Designing a nanobody against a bacterial HEAT repeat domain-containing protein

The target is a bacterial HEAT repeat domain-containing protein: MPFLFGKKKPVSENETFVALMQLARRDPDFREQISAILSMDDFHRKSALNSITDNMRMQNAPKDLVRAMESLADDAVAERALELIKNAK

The starting nanobody, numbered sequentially along its chain, is: QVQLVESGGGSVQAGGSLRLSCAASGQTSSIKLYGWFRQAPGKEREGVAALNVGTGITYYADSVKGRFTVSLDNAKNTVYLQMNSLKPEDTALYYCAAARRKRGWAGRPEYYDYWGQGTQVTVSA

Predicted complex (target, then binder):
């Protein structure tokens, strides 16, 4: 287990992704908002994420949370996030 | 205890802009959610916009998306509502509200712990 960290994505990215999903589980407004964004085509999803993360930075949101939101621009990450949100209800 | 004082209301012609302010005082570090609500005569109080303090994520009623922007200046403990492209149907008494945690839908008044007294916005045709 420990030696895998040198060959995989940083642990901090995994931890912030989990925190983002936990927020979606607890916050029905956020869950609805993010589900809609994750269902958009690639261009519109990236555009919406840029707008949201720009605002989050203006509000001094935690940088790791902003990075987790930005990671949803990646198709595979977005697909996994949407699956987790839909299965969590 | 938290006190909220709204300001910036007034009269404006349709298409105009106003910026509302809500100065928060007291134990403001306990606040996790700020919300703006409005109530027109004979109507129920409705959620307009909200901001999660810890995440910086904002929420908007469909009727105001793209026209209204909520923001927070943490240094001043002041929440703003920038209202652009105003319409006569935006005429209402606007309230600032705050909650110690987000307990559900940000548009539900019953989830907020503290309320201001309101500021009037009047939009003429």
């Amino acid at each position: 287990m420990p030696f895998l960290f040198g060959k995989k994505k940083p642990v901090s990215e995994n931890e912030t992704f989990v925190a983002l999903m936990q927020l979606a589980r607890r916050d029905p407004d956020f869950r609805e908002q993010i589900s809609a964004i994750l269902s958009m085509d690639d261009f519109h999803r990236k555009s919406a994420l840029n707008s949201i993360t720009d605002n989050m930075r203006m509000q001094n949101a935690p940088k790791d949370l902003v990075r987790a939101m930005e990671s949803l621009a990646d198709d595979a990450v977005a697909e996994r996030a949407l699956e987790l949100i839909k299965n969590a209800k | 205890q938290v006190q909220l004082v709204e300001s910036g209301g007034g009269s404006v012609q349709a298409g105009g802009s106003l910026r509302l302010s809500c100065a928060a005082s007291g134990q403001t570090s306990s606040i996790k959610l700020y919300g703006w609500f409005r109530q027109a005569p004979g109507k129920e109080r409705e959620g307009v916009a909200a901001l999660n303090v810890g995440t910086g994520i904002t929420y908007y009623a469909d009727s105001v998306k793209g026209r209204f922007t909520v923001s927070l200046d943490n240094a001043k403990n002041t929440v703003y509502l920038q209202m652009n492209s105003l319409k006569p149907e935006d005429t209402a008494l606007y309230y600032c509200a705050a909650a110690r945690r987000k307990r559900g839908w940000a548009g539900r008044p019953e989830y907020y712990d503290y309320w201001g007294q309101g500021t009037q916005v009047t939009v003429s045709a």

All structures and outcomes here are computed predictions, untested by experiment.

If we change the binder's Ile57 to Val, Gly104 to Ile and Ala106 to Gly, does it hold the target any differently? Yes, its predicted hold is far weaker. In CDR2, Ile57 lies against target Phe30 and Met56; in CDR3, Ala106 makes a backbone hydrogen bond to target Asp29. The variant has no reliable pose, but valine may underfill the hydrophobic patch while the other mutations reshape CDR3. The starting sequence remains our working design.

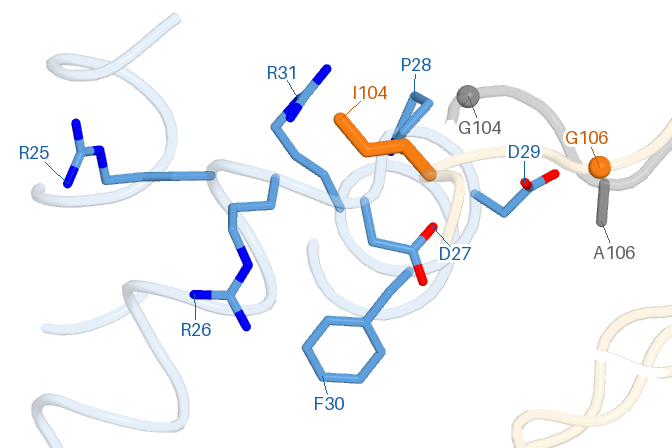
Gly104 to Ile and Ala106 to Gly, overlaid on the earlier pose near target Pro28 and Asp29, with old side chains gray, new ones orange and target residues blue. Only one of the repeated predictions is pictured each time, with dashes for its possible hydrogen bonds; the discussion ignores those that don't recur across predictions.

Can Gly54 to Ser, Tyr59 to His and Lys102 to Glu be regarded as beneficial? No, they are predicted to be very detrimental. Tyr59 hydrogen-bonds to target Asp27, and Lys102 forms salt bridges with target Asp27 and Asp29. No dependable complex emerges, perhaps because those acids repel the glutamate.

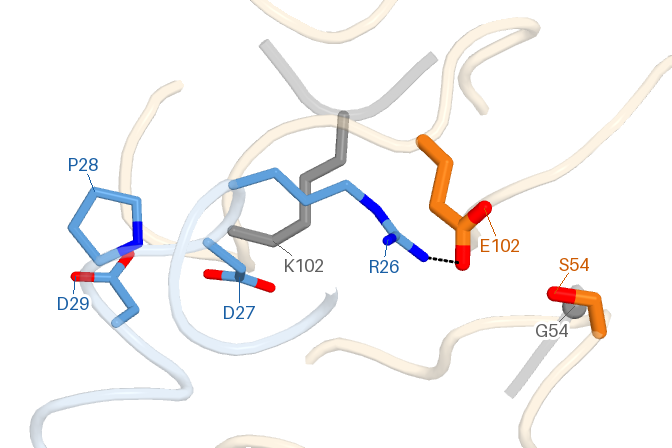
Lys102 to Glu and Gly54 to Ser, with target Arg26 through Asp29.

Relative to the working design, would Asn52 to Lys and Gly54 to Leu raise or lower binding? Lower it sharply, the prediction says. Both original residues only graze the target, at its Asp27 and Pro62 respectively, so lost contacts hardly explain this.

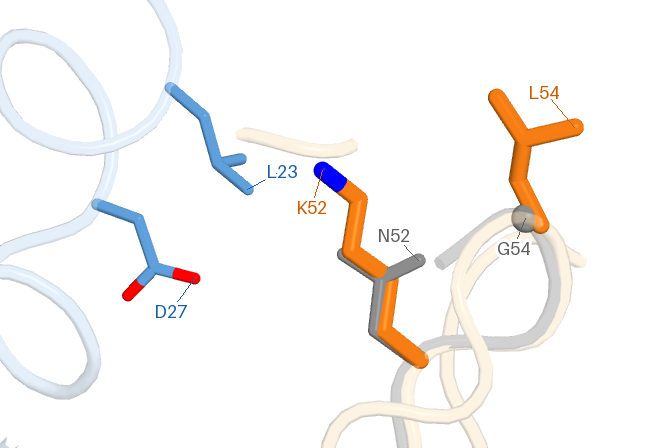
Asn52 to Lys and Gly54 to Leu on the earlier pose, with target Leu23 and Asp27.

What should we expect from Thr58 to Val, Lys102 to Phe and Gly104 to Glu? Greatly impaired predicted binding. Thr58's hydrogen bond to target Gln33 uses backbone and might survive. However, phenylalanine cannot replace Lys102's salt bridges, and Glu104 would bring negative charge toward target Asp29.

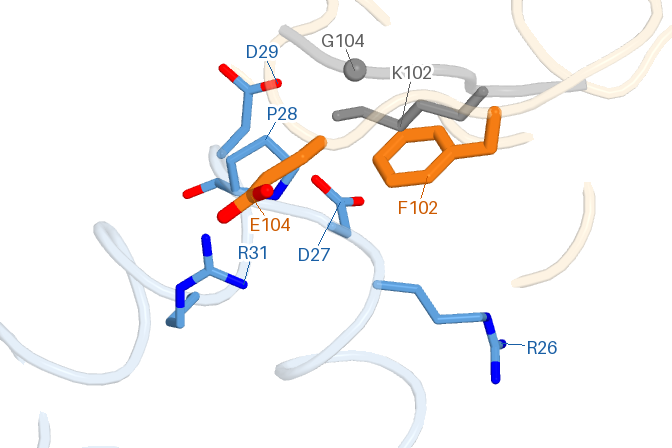
Lys102 to Phe and Gly104 to Glu on the earlier pose, near target Asp27 and Asp29.

If we swap Gly54 to Tyr and Trp105 to Arg, does the hold change? Yes, the modelled binder holds on better. Tyr54 rests against target Pro62, which glycine only brushes. Where tryptophan simply lies against target Pro28, Asp29 and Glu32, arginine forms salt bridges with both acids and hydrogen-bonds to the proline's backbone. Either mutation could contribute, and both enter the working design.

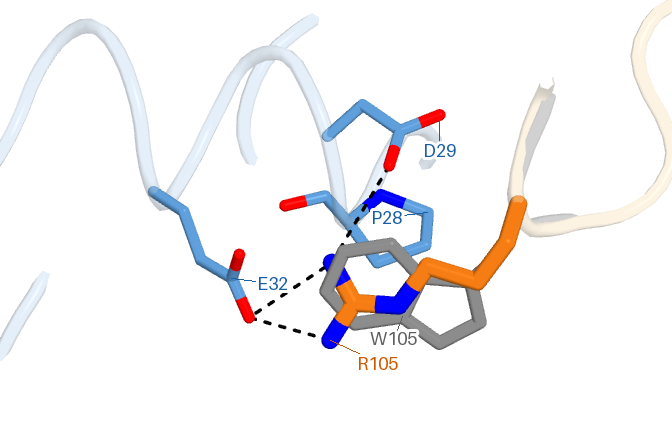
Trp105 to Arg, with target Pro28, Asp29 and Glu32.

Is Tyr54 to Gly with Arg105 to Tyr beneficial? No, it is computed to be highly detrimental. The variant gives up the packing against target Pro62 and arginine's salt bridges. It differs from the starting nanobody only at 105 yet lacks a convincing pose, suggesting that tyrosine serves there even less well than tryptophan.

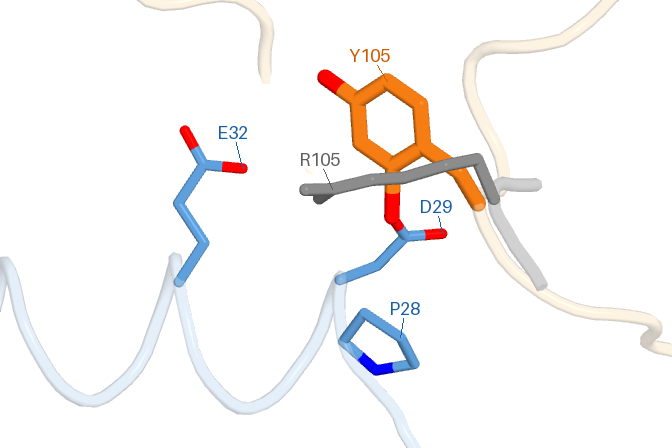
Arg105 to Tyr, with target Pro28, Asp29 and Glu32.

Would Tyr54 to Arg, Tyr59 to Phe and Gly104 to Asn raise or lower binding? They are expected to lower it greatly. Phenylalanine lacks the hydroxyl that presumably links Tyr59 to target Asp27, arginine may sit poorly against target Pro62, and asparagine could crowd CDR3. We cannot separate these possibilities.

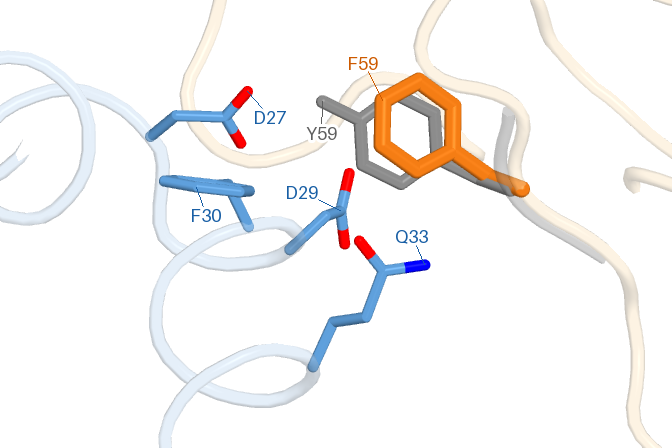
Tyr59 to Phe on the earlier pose, with target Asp27, Asp29, Phe30 and Gln33.

What is the expected outcome of Tyr54 to Ile and Ala106 to Pro? Predicted binding is severely impaired. The ring against target Pro62 disappears, and proline, lacking an amide hydrogen, may break the backbone hydrogen bond to target Asp29.

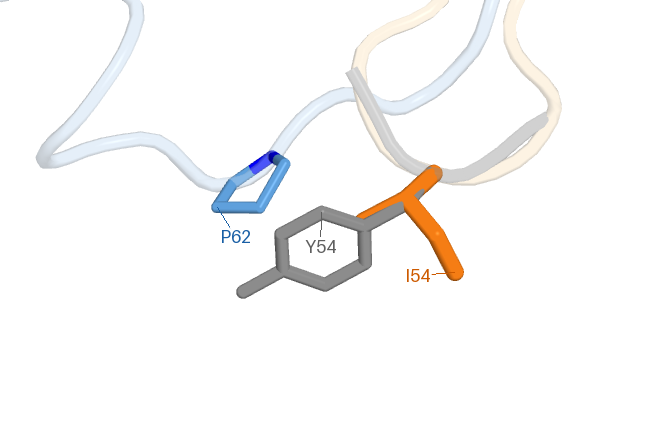
Tyr54 to Ile on the earlier pose, beside target Pro62.

With Leu51 to Ser, Tyr54 to Asp and Thr58 to Asn, does the binder hold on differently? Yes, it is predicted to hold better, and all three carry forward. The contacts do not explain why. Ser51 loses leucine's contact with target Gln59, Asp54 only skims target Ala61 and Pro62, and Asn58 keeps the backbone bond to target Gln33. Arg105 even loses its hydrogen bond to target Pro28.

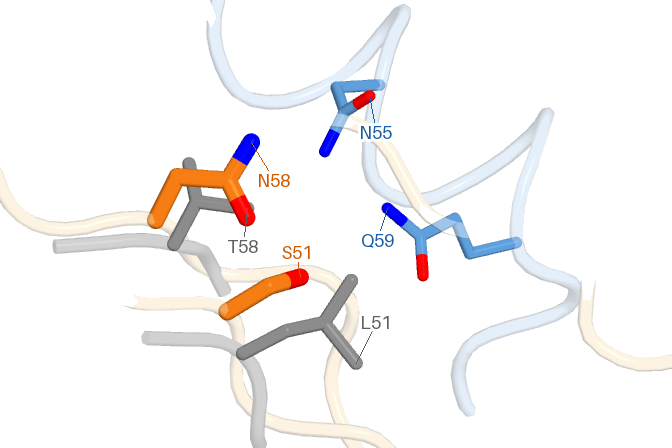
Thr58 to Asn and Leu51 to Ser, with target Asn55 and Gln59.

Do Asp54 to Gly and Asn58 to Thr benefit engagement? No, the computed effect is detrimental. Position 54 remains peripheral and 58 keeps its backbone bond, but Ile57 loses contact with target Met56. Perhaps Asp54 or Asn58 helps by shaping CDR2.

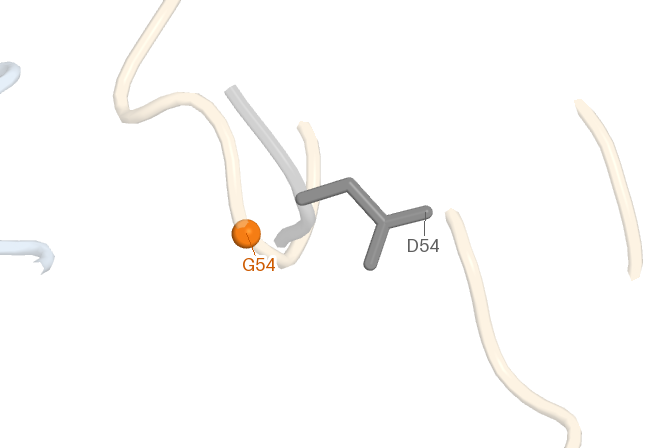
Asp54 to Gly, with no target residue close enough to draw.

Would Thr55 to Ser and Arg105 to Phe strengthen or weaken binding? They are predicted to weaken it greatly. Thr55 nestles against target Leu65, and serine lacks its methyl group. Phenylalanine cannot form salt bridges with target Asp29 and Glu32. Without a trustworthy pose, both losses remain plausible causes.

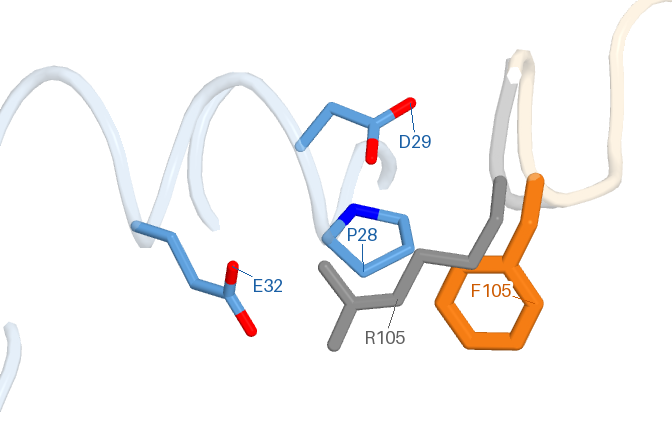
Arg105 to Phe on the earlier pose, with target Pro28, Asp29 and Glu32.

How should Ser51 to Thr and Ile57 to Gln fare? Far worse than the working design, by prediction. Ser51 has no lasting target contact, whereas Ile57 meets target Phe30 and Met56. Polar glutamine probably suits that greasy surface poorly, though an effect of Thr51 cannot be excluded.

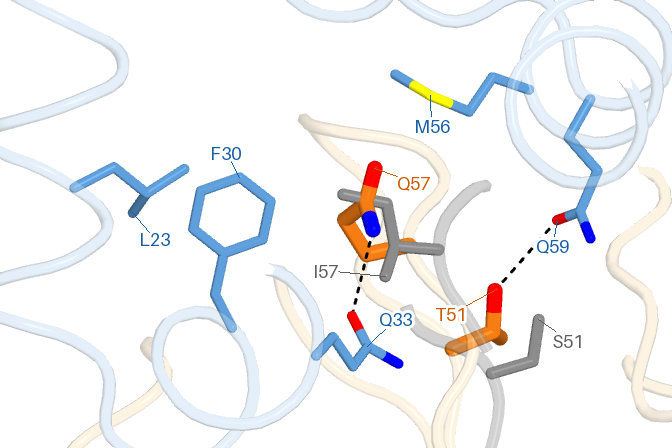
Ile57 to Gln and Ser51 to Thr, with target Phe30, Met56 and Gln59.

If we introduce Asn52 to Asp and Ala106 to Lys, is the hold any different? Yes, the predicted hold improves, and both join the working design. Lys106 keeps the backbone bond to target Asp29 and adds salt bridges with target Asp27 and Asp29. These may outweigh placing Asp52, where asparagine had no steady contact, near the like-charged target Asp27. Meanwhile the binder's Lys102 and Tyr59 lose their links to that aspartate, and Tyr59 gains contact with target Gln33.

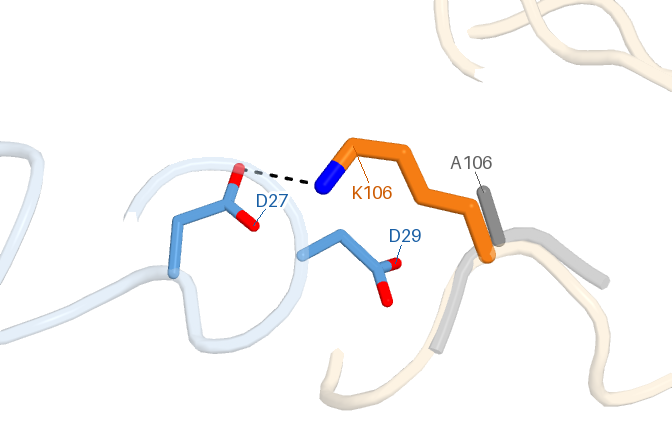
Ala106 to Lys, with target Asp27 and Asp29.

Can Asn58 to Thr with Arg105 to Lys be called beneficial? No, it is predicted to be detrimental. The backbone bond to target Gln33 persists, as do the salt bridges with target Asp29 and Glu32. But lysine loses arginine's packing and hydrogen bond with target Pro28, a bond the working design has regained. Charge alone may not suffice, although Thr58 could share responsibility.

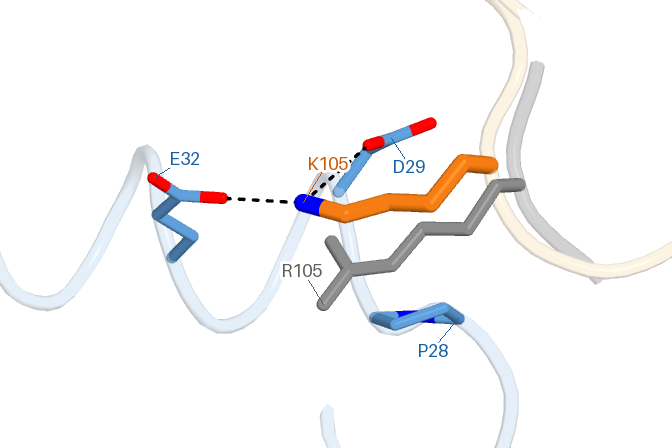
Arg105 to Lys, with target Pro28, Asp29 and Glu32.

Would Gly56 to Glu, Tyr59 to Trp and Lys106 to Asn raise or lower binding? Expected binding falls steeply. Asparagine forfeits the salt bridges with target Asp27 and Asp29. Glutamate might disturb Gly56's backbone bond to target Asn55, and tryptophan may be too bulky against target Asp29, Phe30 and Gln33.

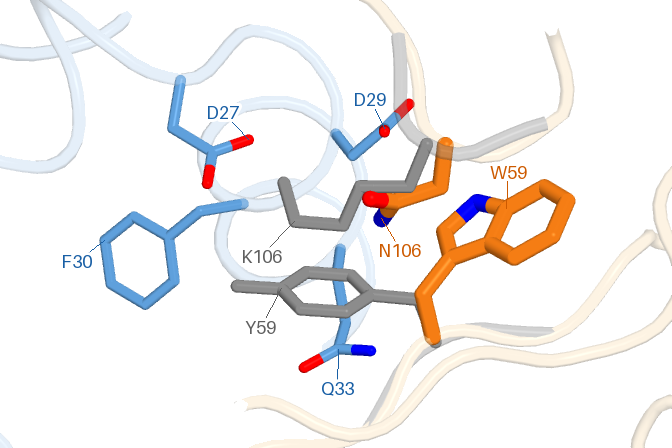
Tyr59 to Trp and Lys106 to Asn on the earlier pose, with target Asp27, Asp29, Phe30 and Gln33.

What outcome follows from Thr55 to Ser, Gly56 to Asp and Asn58 to Ser? Computed binding is greatly impaired. This CDR2 stretch touches target Leu65 and makes backbone bonds to target Asn55 and Gln33. The variant cannot be placed reliably, possibly because the loop's shape changes.

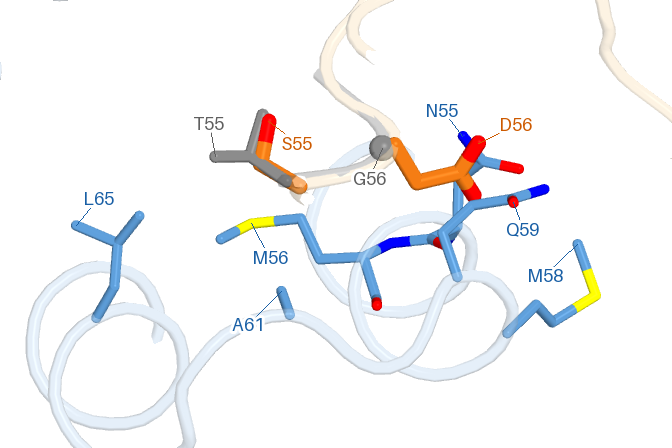
Thr55 to Ser and Gly56 to Asp on the earlier pose, near target Asn55, Met56 and Leu65.

If we swap Asp54 to Pro and Gly56 to Ser, does the grip change? Yes, the modelled grip weakens. Pro54 stays at the interface's edge, while Ser56 keeps the backbone bond to target Asn55 and adds contact with target Met56 and Gln59. The contacts leave the loss unexplained, though loop strain is conceivable.

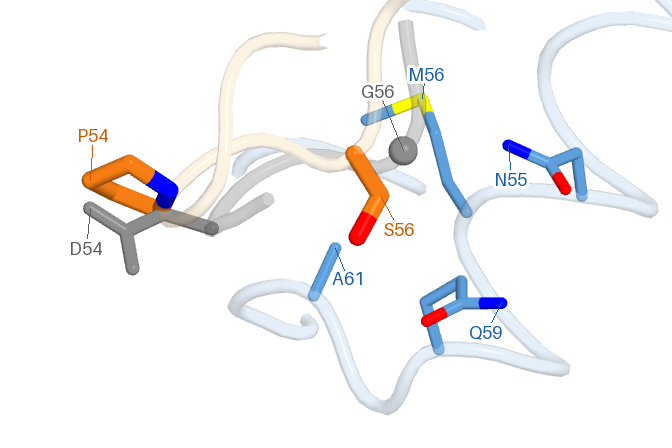
Gly56 to Ser and Asp54 to Pro, with target Asn55, Met56, Gln59 and Ala61.

The best design overall carries Leu51 to Ser, Asn52 to Asp, Gly54 to Asp, Thr58 to Asn, Trp105 to Arg and Ala106 to Lys. It has a confidently modelled interface and is predicted to bind far better than the start: QVQLVESGGGSVQAGGSLRLSCAASGQTSSIKLYGWFRQAPGKEREGVAASDVDTGINYYADSVKGRFTVSLDNAKNTVYLQMNSLKPEDTALYYCAAARRKRGRKGRPEYYDYWGQGTQVTVSA

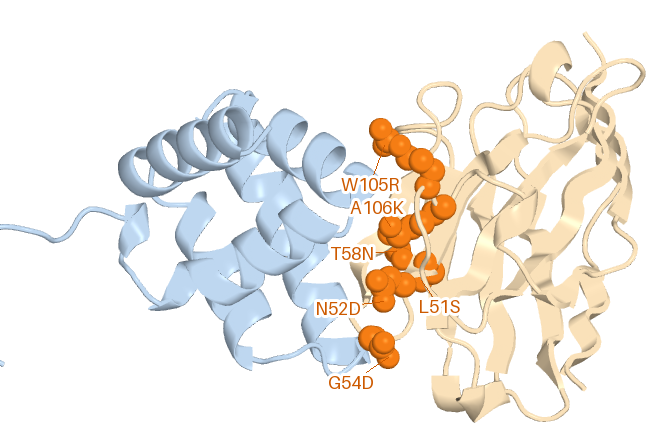
The final complex, with the target pale blue, the binder pale orange and side chains differing from the start as orange spheres.

What, then, does this target want? The predictions favor positive CDR3 side chains facing its Asp27, Asp29 and Glu32: lysine at 106, and arginine at 105, which also engages target Pro28. In CDR2 they favor Thr55 against target Leu65, hydrophobic Ile57 against target Phe30 and Met56, and aromatic Tyr59 against target Asp29, Phe30 and Gln33. The binder's Gly56 and Asn58 supply backbone hydrogen bonds, while its framework Leu72 and Asn74 bond to target Gln59.

The predictions disfavor variants with glutamate at 102 or 104, tyrosine or phenylalanine at 105, proline at 106, a smaller or polar residue at 57, or the tested replacements of Thr55, Gly56 and Tyr59. Because mutations come in groups, these preferences are inferences, and more contact does not always mean better predicted binding.